The target is a TetR family transcriptional regulator from Mycobacterium.

Target sequence: MSNVLDAISTEHRPVIEQELENRNPALFDELRRTEKPTNEQSDAVIDLLSDALMKTFGPDWVPNDYGLKIERAIDAYLETWPIYR

Starting minibinder sequence: NEEEEEGVSKKDIDELVDEIIAEARKLSPKLAEKAKNFIKRALRLRDRLGNKLMYNILRKLGDFFIDRIRAELQ

Structure prediction before any mutation:
């Protein structure tokens, strides 16, 4: 069974898993048991990734190298799991 | 009532963008240009996130960044 995280590009998956483990391990466990995320689960993932991204900005609104990885991981998640509203 | 989920419109997002840029401009015209670039990158996601999540992300990041810069200028 392929879980929500297995569907994400292998290049971007480690950052997503790292931030899930750090910020919301319960959600991490849920996503590993789920084939497709609910909109609520995806909202939570994007919200926590945006919080992590926020901490990487310098005073000139430029993220550091890790922040660029997070920004691209947000793109990769949404390419895999669009949130339709 | 507070903002309803389906009540967040493209216009609400546009107004928030204007607010963030205006606050950044009060600190520095150069910073306002950087805020525009940040917002342009964030808005790429609008069609995939929906208006409510996009608004919440912009509000959170905009407020965090502006407050940080104000603290550094004080």
């Amino acid at each position: 069974m392929s879980n929500v995280l297995d569907a994400i590009s292998t290049e971007h998956r480690p950052v997503i898993e790292q931030e899930l483990e750090n910020r919301n391990p319960a959600l991490f466990d849920e996503l590993r048991r789920t084939e497709k995320p609910t909109n609520e689960q995806s909202d939570a993932v994007i919200d926590l990734l945006s919080d992590a991204l926020m901490k990487t900005f310098g005073p000139d609104w430029v993220p550091n190298d890790y922040g660029l990885k997070i920004e691209r991981a947000i793109d990769a998640y949404l390419e895999t799991w669009p949130i339709y509203r | 009532n507070e903002e309803e989920e389906e009540g967040v419109s493209k216009k609400d997002i546009d107004e928030l963008v204007d607010e963030i840029i205006a606050e950044a401009r009060k600190l520095s015209p150069k910073l306002a240009e950087k805020a525009k670039n940040f917002i342009k990158r964030a808005l790429r996601l609008r069609d995939r996130l929906g208006n409510k999540l996009m608004y919440n992300i912009l509000r959170k990041l905009g407020d965090f960044f502006i407050d940080r810069i104000r603290a550094e200028l004080q």

All structures and binding outcomes here are computed predictions, not measurements.

The first design changes binder leucine 49 to tyrosine. In the starting sequence, our initial parent, this loop leucine rests against target Ile46 and Leu78. The predicted verdict is an impaired binder. The model cannot place the variant reliably, so its contacts are unknown, but a large ring with a polar hydroxyl may fit poorly between these aliphatic side chains. Leucine stays.

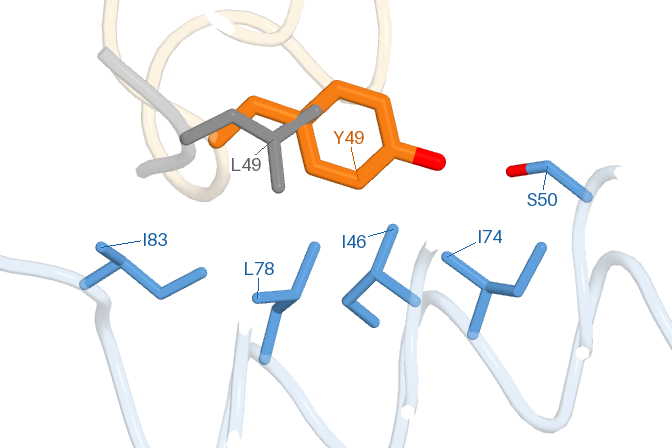
Binder leucine 49 to tyrosine near target Ile46 and Leu78, with the old side chain gray, the new one orange and target residues blue. The close-ups each come from a single predicted structure, whose polar contacts are dashed; some don't hold up in repeat predictions, and the text doesn't count them.

The next design changes binder leucine 49 to phenylalanine, at the same contact with target Ile46 and Leu78. The expectation is that this weakens binding. Again no trustworthy arrangement emerges. Since phenylalanine lacks the hydroxyl, the shared problem is probably the size or flat shape of the ring. The parent stands.

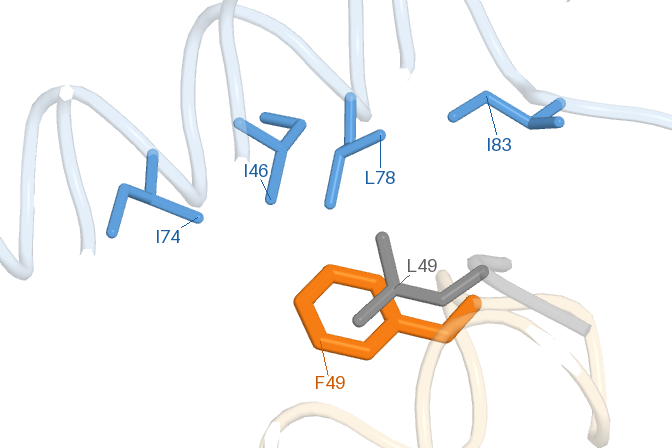
Binder leucine 49 to phenylalanine, with target Ile46, Ile74, Leu78 and Ile83.

Here we examine lysine 60 to phenylalanine in binder helix 3, where the lysine forms salt bridges with target Asp47 and Asp51. Predicted binding is diminished. The modelled complex is too uncertain to read, but a neutral ring cannot pair with two carboxylates, which likely accounts for the loss. Lysine is kept.

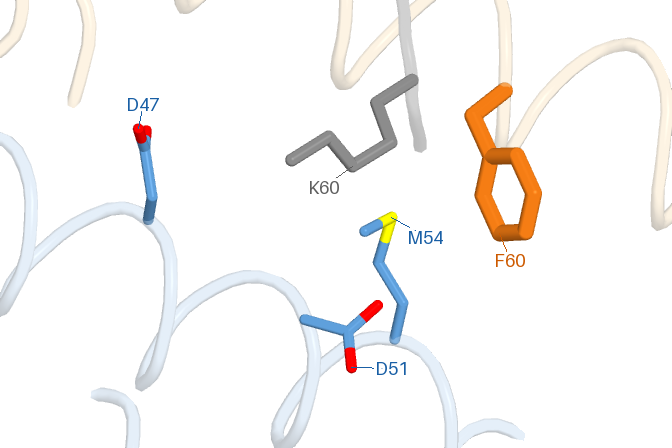
Binder lysine 60 to phenylalanine, with target Asp47, Asp51 and Met54.

Now take glycine 50 to proline in the binder loop, where the glycine only grazes target Arg85. The short version: likely far better binding. Proline lies against target Ile83 and Arg85. Elsewhere, binder Arg68 gains a hydrogen bond to the backbone of target Gly58, and binder Glu72 gains packing and a hydrogen bond with target Trp61, while binder Lys34 leaves target Asp60. Proline adds nonpolar surface and restricts the backbone, and either could help seat the binder. This design becomes the parent.

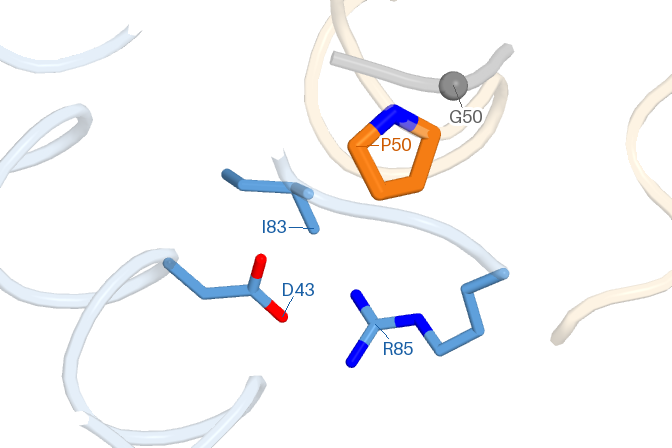
Binder glycine 50 to proline, with target Asp43, Ile83 and Arg85.

In the same binder loop, arginine 48 to glutamate replaces a residue that leans on target Leu78 and pairs with target Glu79. What this does, basically, is reduce predicted binding. The glutamate makes only glancing contact with target Leu78 and Ile83. Reversing the charge removes the salt bridge and probably brings repulsion from this acidic surface, so arginine remains.

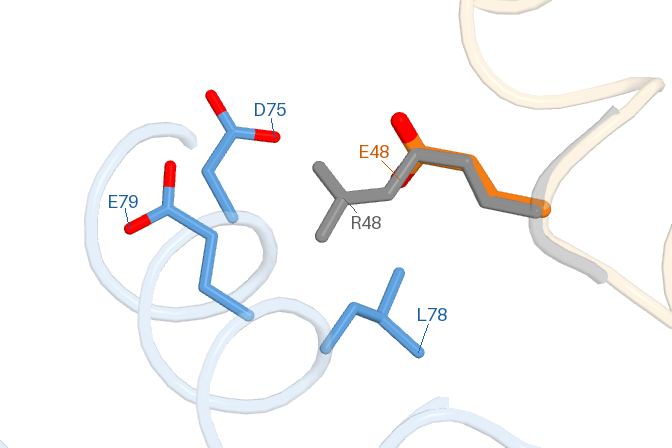
Binder arginine 48 to glutamate, with target Asp75, Leu78 and Glu79.

Phenylalanine 65 to isoleucine alters a residue of binder helix 3 that touches target Phe57 and Trp61. The computed verdict is an improved binder. Of those two partners, isoleucine keeps only the tryptophan. Binder Leu31, Phe38 and Arg48 also lose their respective contacts with target Trp61, Pro63 and Glu79. These losses do not explain the gain, though a smaller side chain may fit more comfortably against the target loop. The new parent carries Pro50 and Ile65.

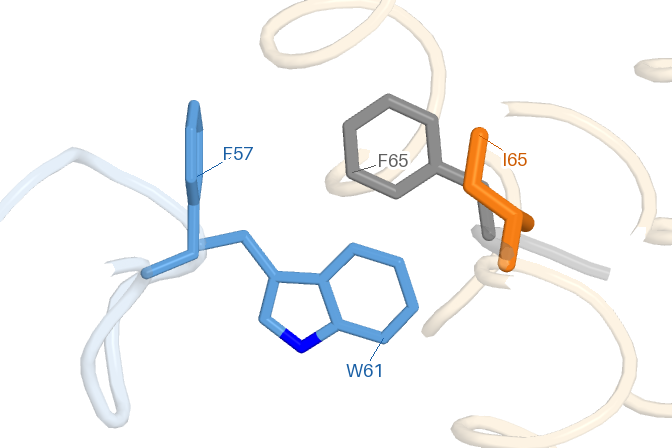
Binder phenylalanine 65 to isoleucine, with target Phe57 and Trp61.

Next door, binder phenylalanine 64 to leucine replaces a ring resting on target Met54. The expectation is that binding is unchanged. Leucine holds the same contact, and binder Lys60 now reaches that methionine too. An aromatic ring seems unnecessary here, but the replacement is not carried forward.

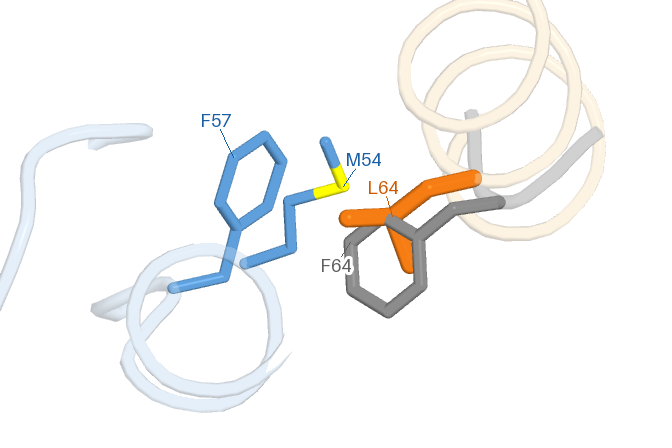
Binder phenylalanine 64 to leucine, with target Met54 and Phe57.

Consider binder proline 50 to serine, which removes the ring lying against target Ile83 and Arg85. Modelled binding is diminished by it. Serine instead forms a hydrogen bond with target Asp43. Binder Leu53 and Lys60 gain contacts with target Asp47 and Met54, while binder Arg41 and Leu45 lose theirs with target Pro63 and Ile74. With both serine and glycine trailing proline, its rigidity or packing appears to matter more than a new hydrogen bond. Proline stays.

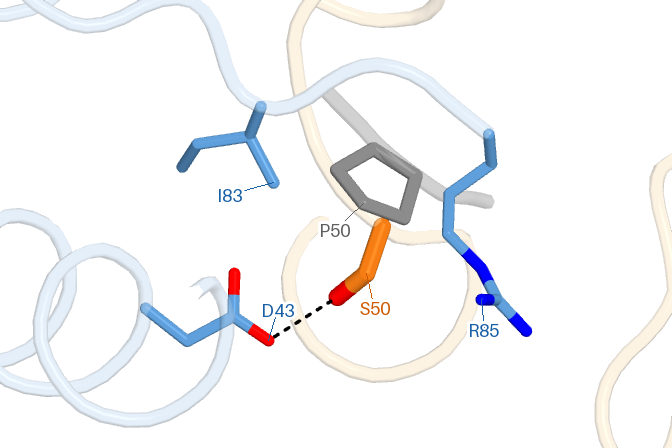
Binder proline 50 to serine, with target Asp43, Ile83 and Arg85.

In binder helix 2, lysine 34 to leucine changes a side chain that now lies against target Trp61. In short: likely no change in binding. Leucine touches the same tryptophan, presumably standing in for the hydrocarbon stretch of the lysine. The parent is retained.

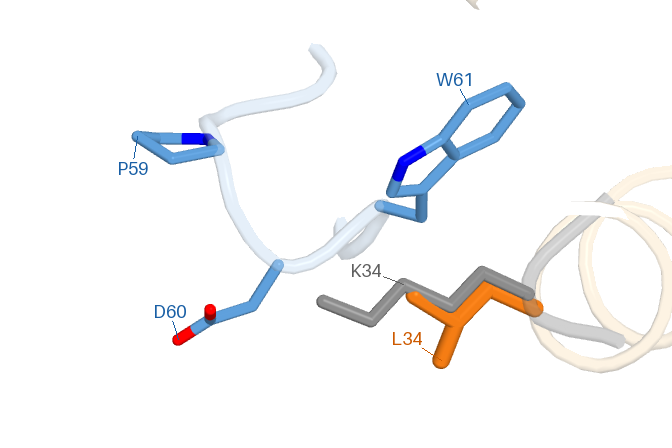
Binder lysine 34 to leucine, with target Pro59, Asp60 and Trp61.

One turn along, binder phenylalanine 38 to tyrosine adds a hydroxyl to a ring that contacts target Phe57 and Trp61. Basically, this leaves predicted binding as it was. Tyrosine keeps both partners and also reaches target Pro63, but the extra contact apparently adds little. The parent does not change.

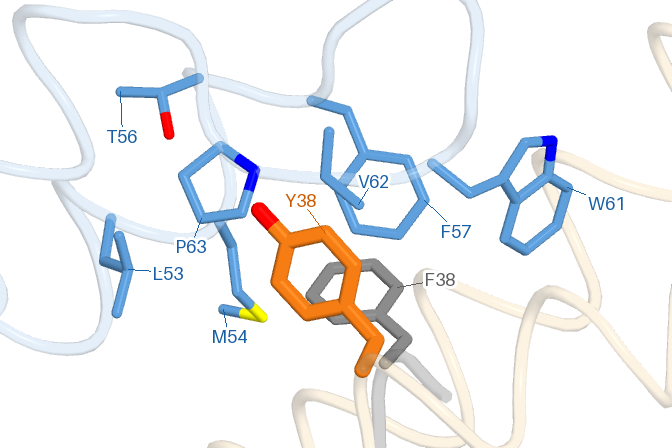
Binder phenylalanine 38 to tyrosine, with target residues including Phe57, Trp61 and Pro63.

Leucine 45 to arginine puts a charge where binder helix 2 meets target Ile74. The predicted verdict is an equivalent binder. Arginine preserves that contact, donates a hydrogen bond to the backbone of target Glu71 and forms a salt bridge with target Asp75. The cost of stripping water from the charged groups may cancel these gains. Leucine is kept.

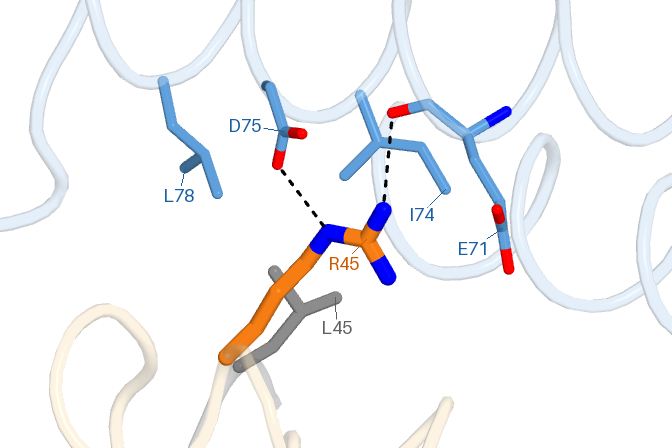
Binder leucine 45 to arginine, with target Glu71, Ile74, Asp75 and Leu78.

Isoleucine 57 to leucine moves a single branch in a side chain of binder helix 3 that sits on target Ser50. The prediction is that this greatly weakens binding. Leucine scarcely reaches the serine, and binder Leu49 loses target Ile46, although binder Lys34 gains contact with target Asp60 and a hydrogen bond to the backbone of target Pro59. Because the two residues are isomers, shape is the likely cause. Isoleucine remains.

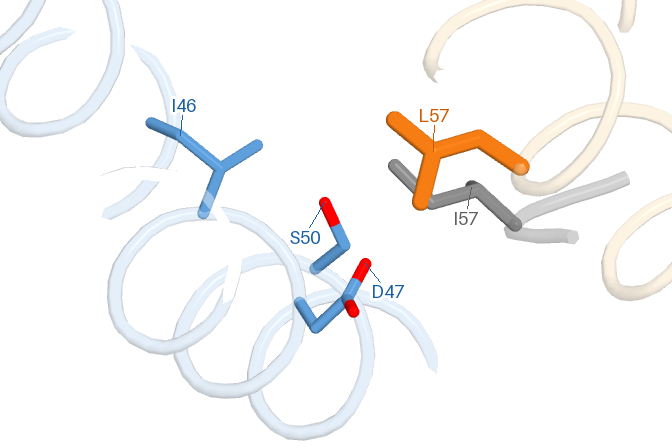
Binder isoleucine 57 to leucine, with target Ile46, Asp47 and Ser50.

Here we examine binder phenylalanine 38 to glycine, which deletes the side chain touching target Phe57 and Trp61. Predicted binding is enhanced. Glycine hardly meets either residue, but binder Asn37 gains a hydrogen bond to the backbone of target Asp60. Target Trp61 picks up binder Phe64, while losing its packing with binder Lys34 and Ile69 and its hydrogen bond with binder Glu72. Glycine usually destabilizes a helix, so the benefit may come from giving the target loop room that neither phenylalanine nor tyrosine allows. Gly38 joins Pro50 and Ile65 in the parent.

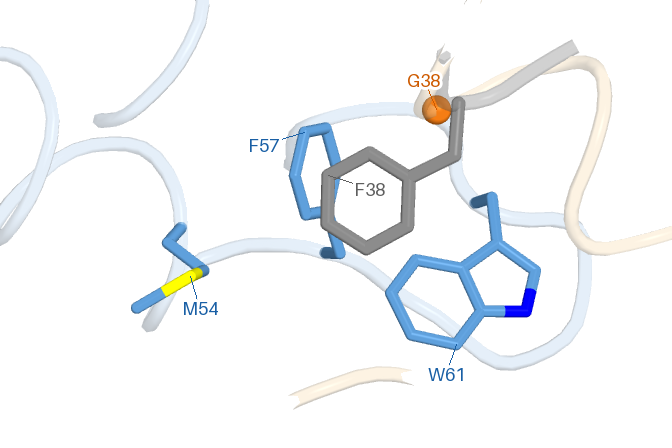
Binder phenylalanine 38 to glycine, with target Met54, Phe57 and Trp61.

Binder phenylalanine 64 to methionine replaces a ring that now touches both target Met54 and Trp61. The short version: likely no change in binding. Methionine keeps both contacts, and binder Leu61 gains target Phe57 and Trp61. A flexible nonpolar chain seems to serve as well as the ring, and the parent stands.

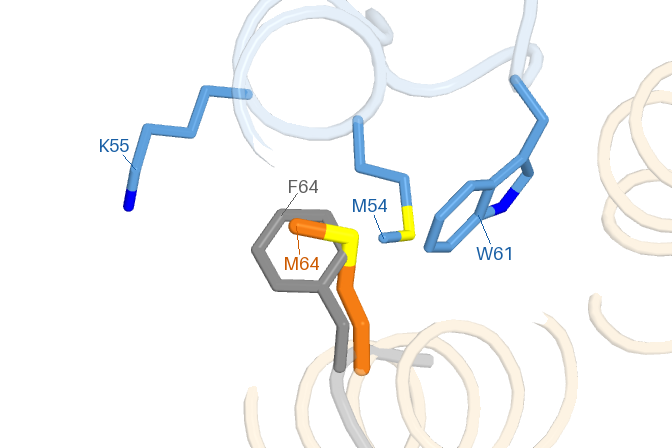
Binder phenylalanine 64 to methionine, with target Met54, Lys55 and Trp61.

Asparagine 37 to methionine alters a residue of binder helix 2 that touches target Trp61 and hydrogen-bonds to the backbone of target Asp60. In essence, this leaves modelled binding as it was. Methionine gives up the hydrogen bond but stays against the tryptophan, suggesting that the bond contributes little overall. Asparagine is retained.

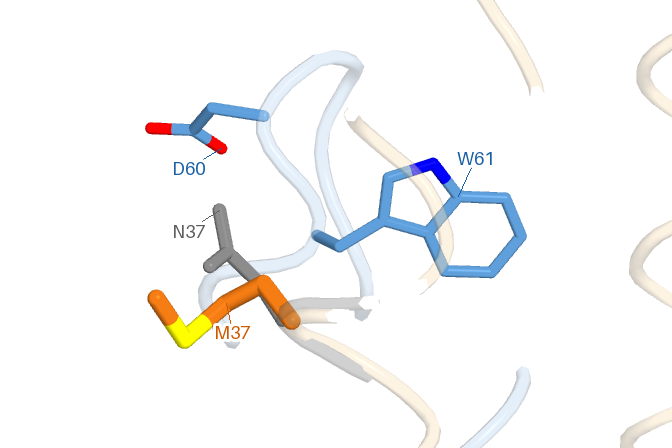
Binder asparagine 37 to methionine, with target Asp60 and Trp61.

Binder asparagine 37 to alanine shortens that same side chain beside target Asp60 and Trp61. The computed verdict is an equivalent binder. Alanine only brushes the two residues, while binder Arg41 gains packing against target Glu71. Neither of the asparagine's contacts appears essential, and the parent is unchanged.

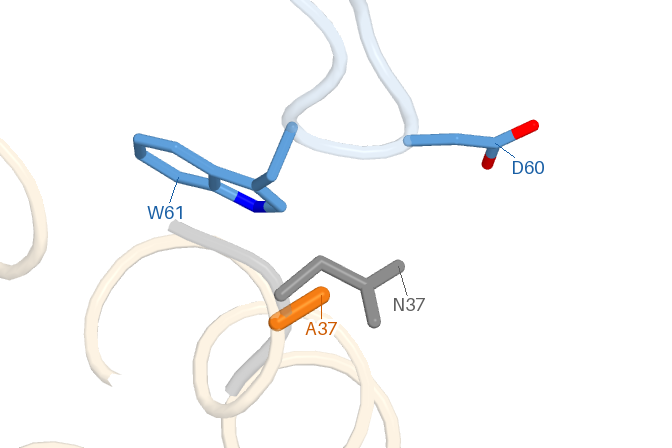
Binder asparagine 37 to alanine, with target Asp60 and Trp61.

Binder phenylalanine 64 to serine puts a small polar group in place of the ring on target Met54 and Trp61. The expectation is that binding stays about the same. Serine makes only faint contact with the tryptophan, while binder Leu61 again gains target Phe57 and Trp61. That neighbour may compensate, or the position may simply contribute little, as leucine and methionine also suggest. Phenylalanine stays.

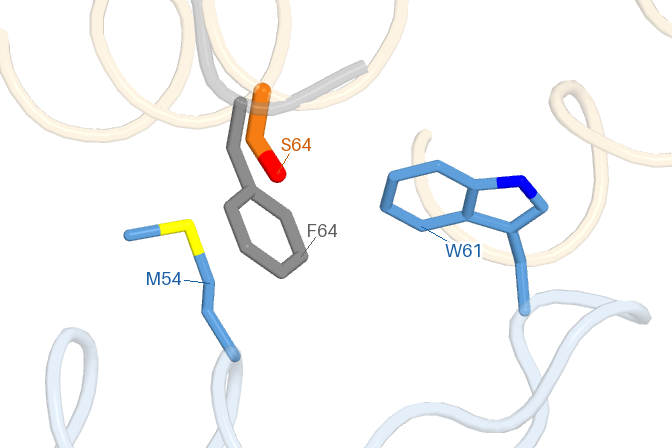
Binder phenylalanine 64 to serine, with target Met54 and Trp61.

Consider binder lysine 34 to threonine, in a parent where the lysine forms a salt bridge with target Asp60. Predicted binding is unaffected. Threonine merely skims target Pro59, Asp60 and Trp61. The salt bridge may be worth little because water competes for both charges. The replacement is not adopted.

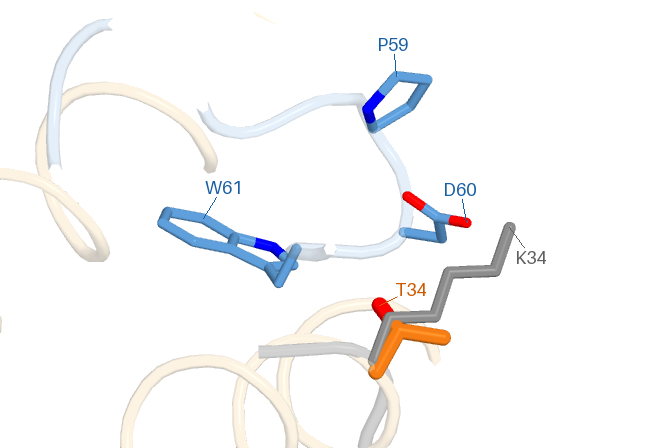
Binder lysine 34 to threonine, with target Pro59, Asp60 and Trp61.

Arginine 44 to valine, in binder helix 2, replaces a residue that pairs with target Asp75. What this does, basically, is leave predicted binding as it was. Valine finds no lasting partner on the target. Binder Arg48 also pairs with that aspartate in the parent, which may make the lost bridge redundant. Arginine is kept.

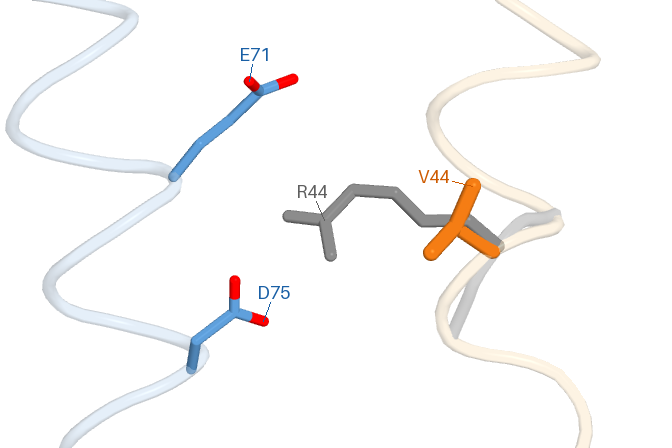
Binder arginine 44 to valine, with target Glu71 and Asp75.

The best design overall combines glycine 50 to proline, phenylalanine 65 to isoleucine and phenylalanine 38 to glycine, and it is predicted to bind far better than the start, with a confidently modelled interface.

Its sequence: NEEEEEGVSKKDIDELVDEIIAEARKLSPKLAEKAKNGIKRALRLRDRLPNKLMYNILRKLGDFIIDRIRAELQ

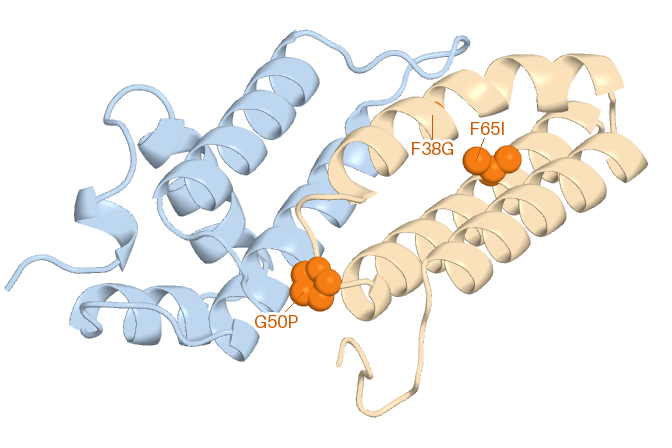
The whole final complex, with the target pale blue, the binder pale orange and the side chains that differ from the start as orange spheres.

For this target, the predictions favor a closely fitting, nonpolar binder loop: leucine at position 49 against target Ile46 and Leu78, and proline at 50 against target Ile83 and Arg85. In binder helix 3 they favor isoleucine at 57 over target Ser50. The acidic target surface calls for positive charge, with binder Lys60 pairing with target Asp47 and Asp51, and binder Arg48 near target Asp75 and Glu79. Around target Phe57 and Trp61, less bulk is preferred, with glycine at binder position 38 and isoleucine at 65.

Binder positions 34, 37, 44, 45 and 64 tolerate the single replacements tried. Binder Ala35, Arg41, Leu53, Leu61 and Arg68 also line the modelled interface, but their importance is untested. The predictions argue against aromatic rings at binder positions 38, 49, 60 and 65, glutamate at 48, glycine or serine at 50, and even so close a relative as leucine at 57.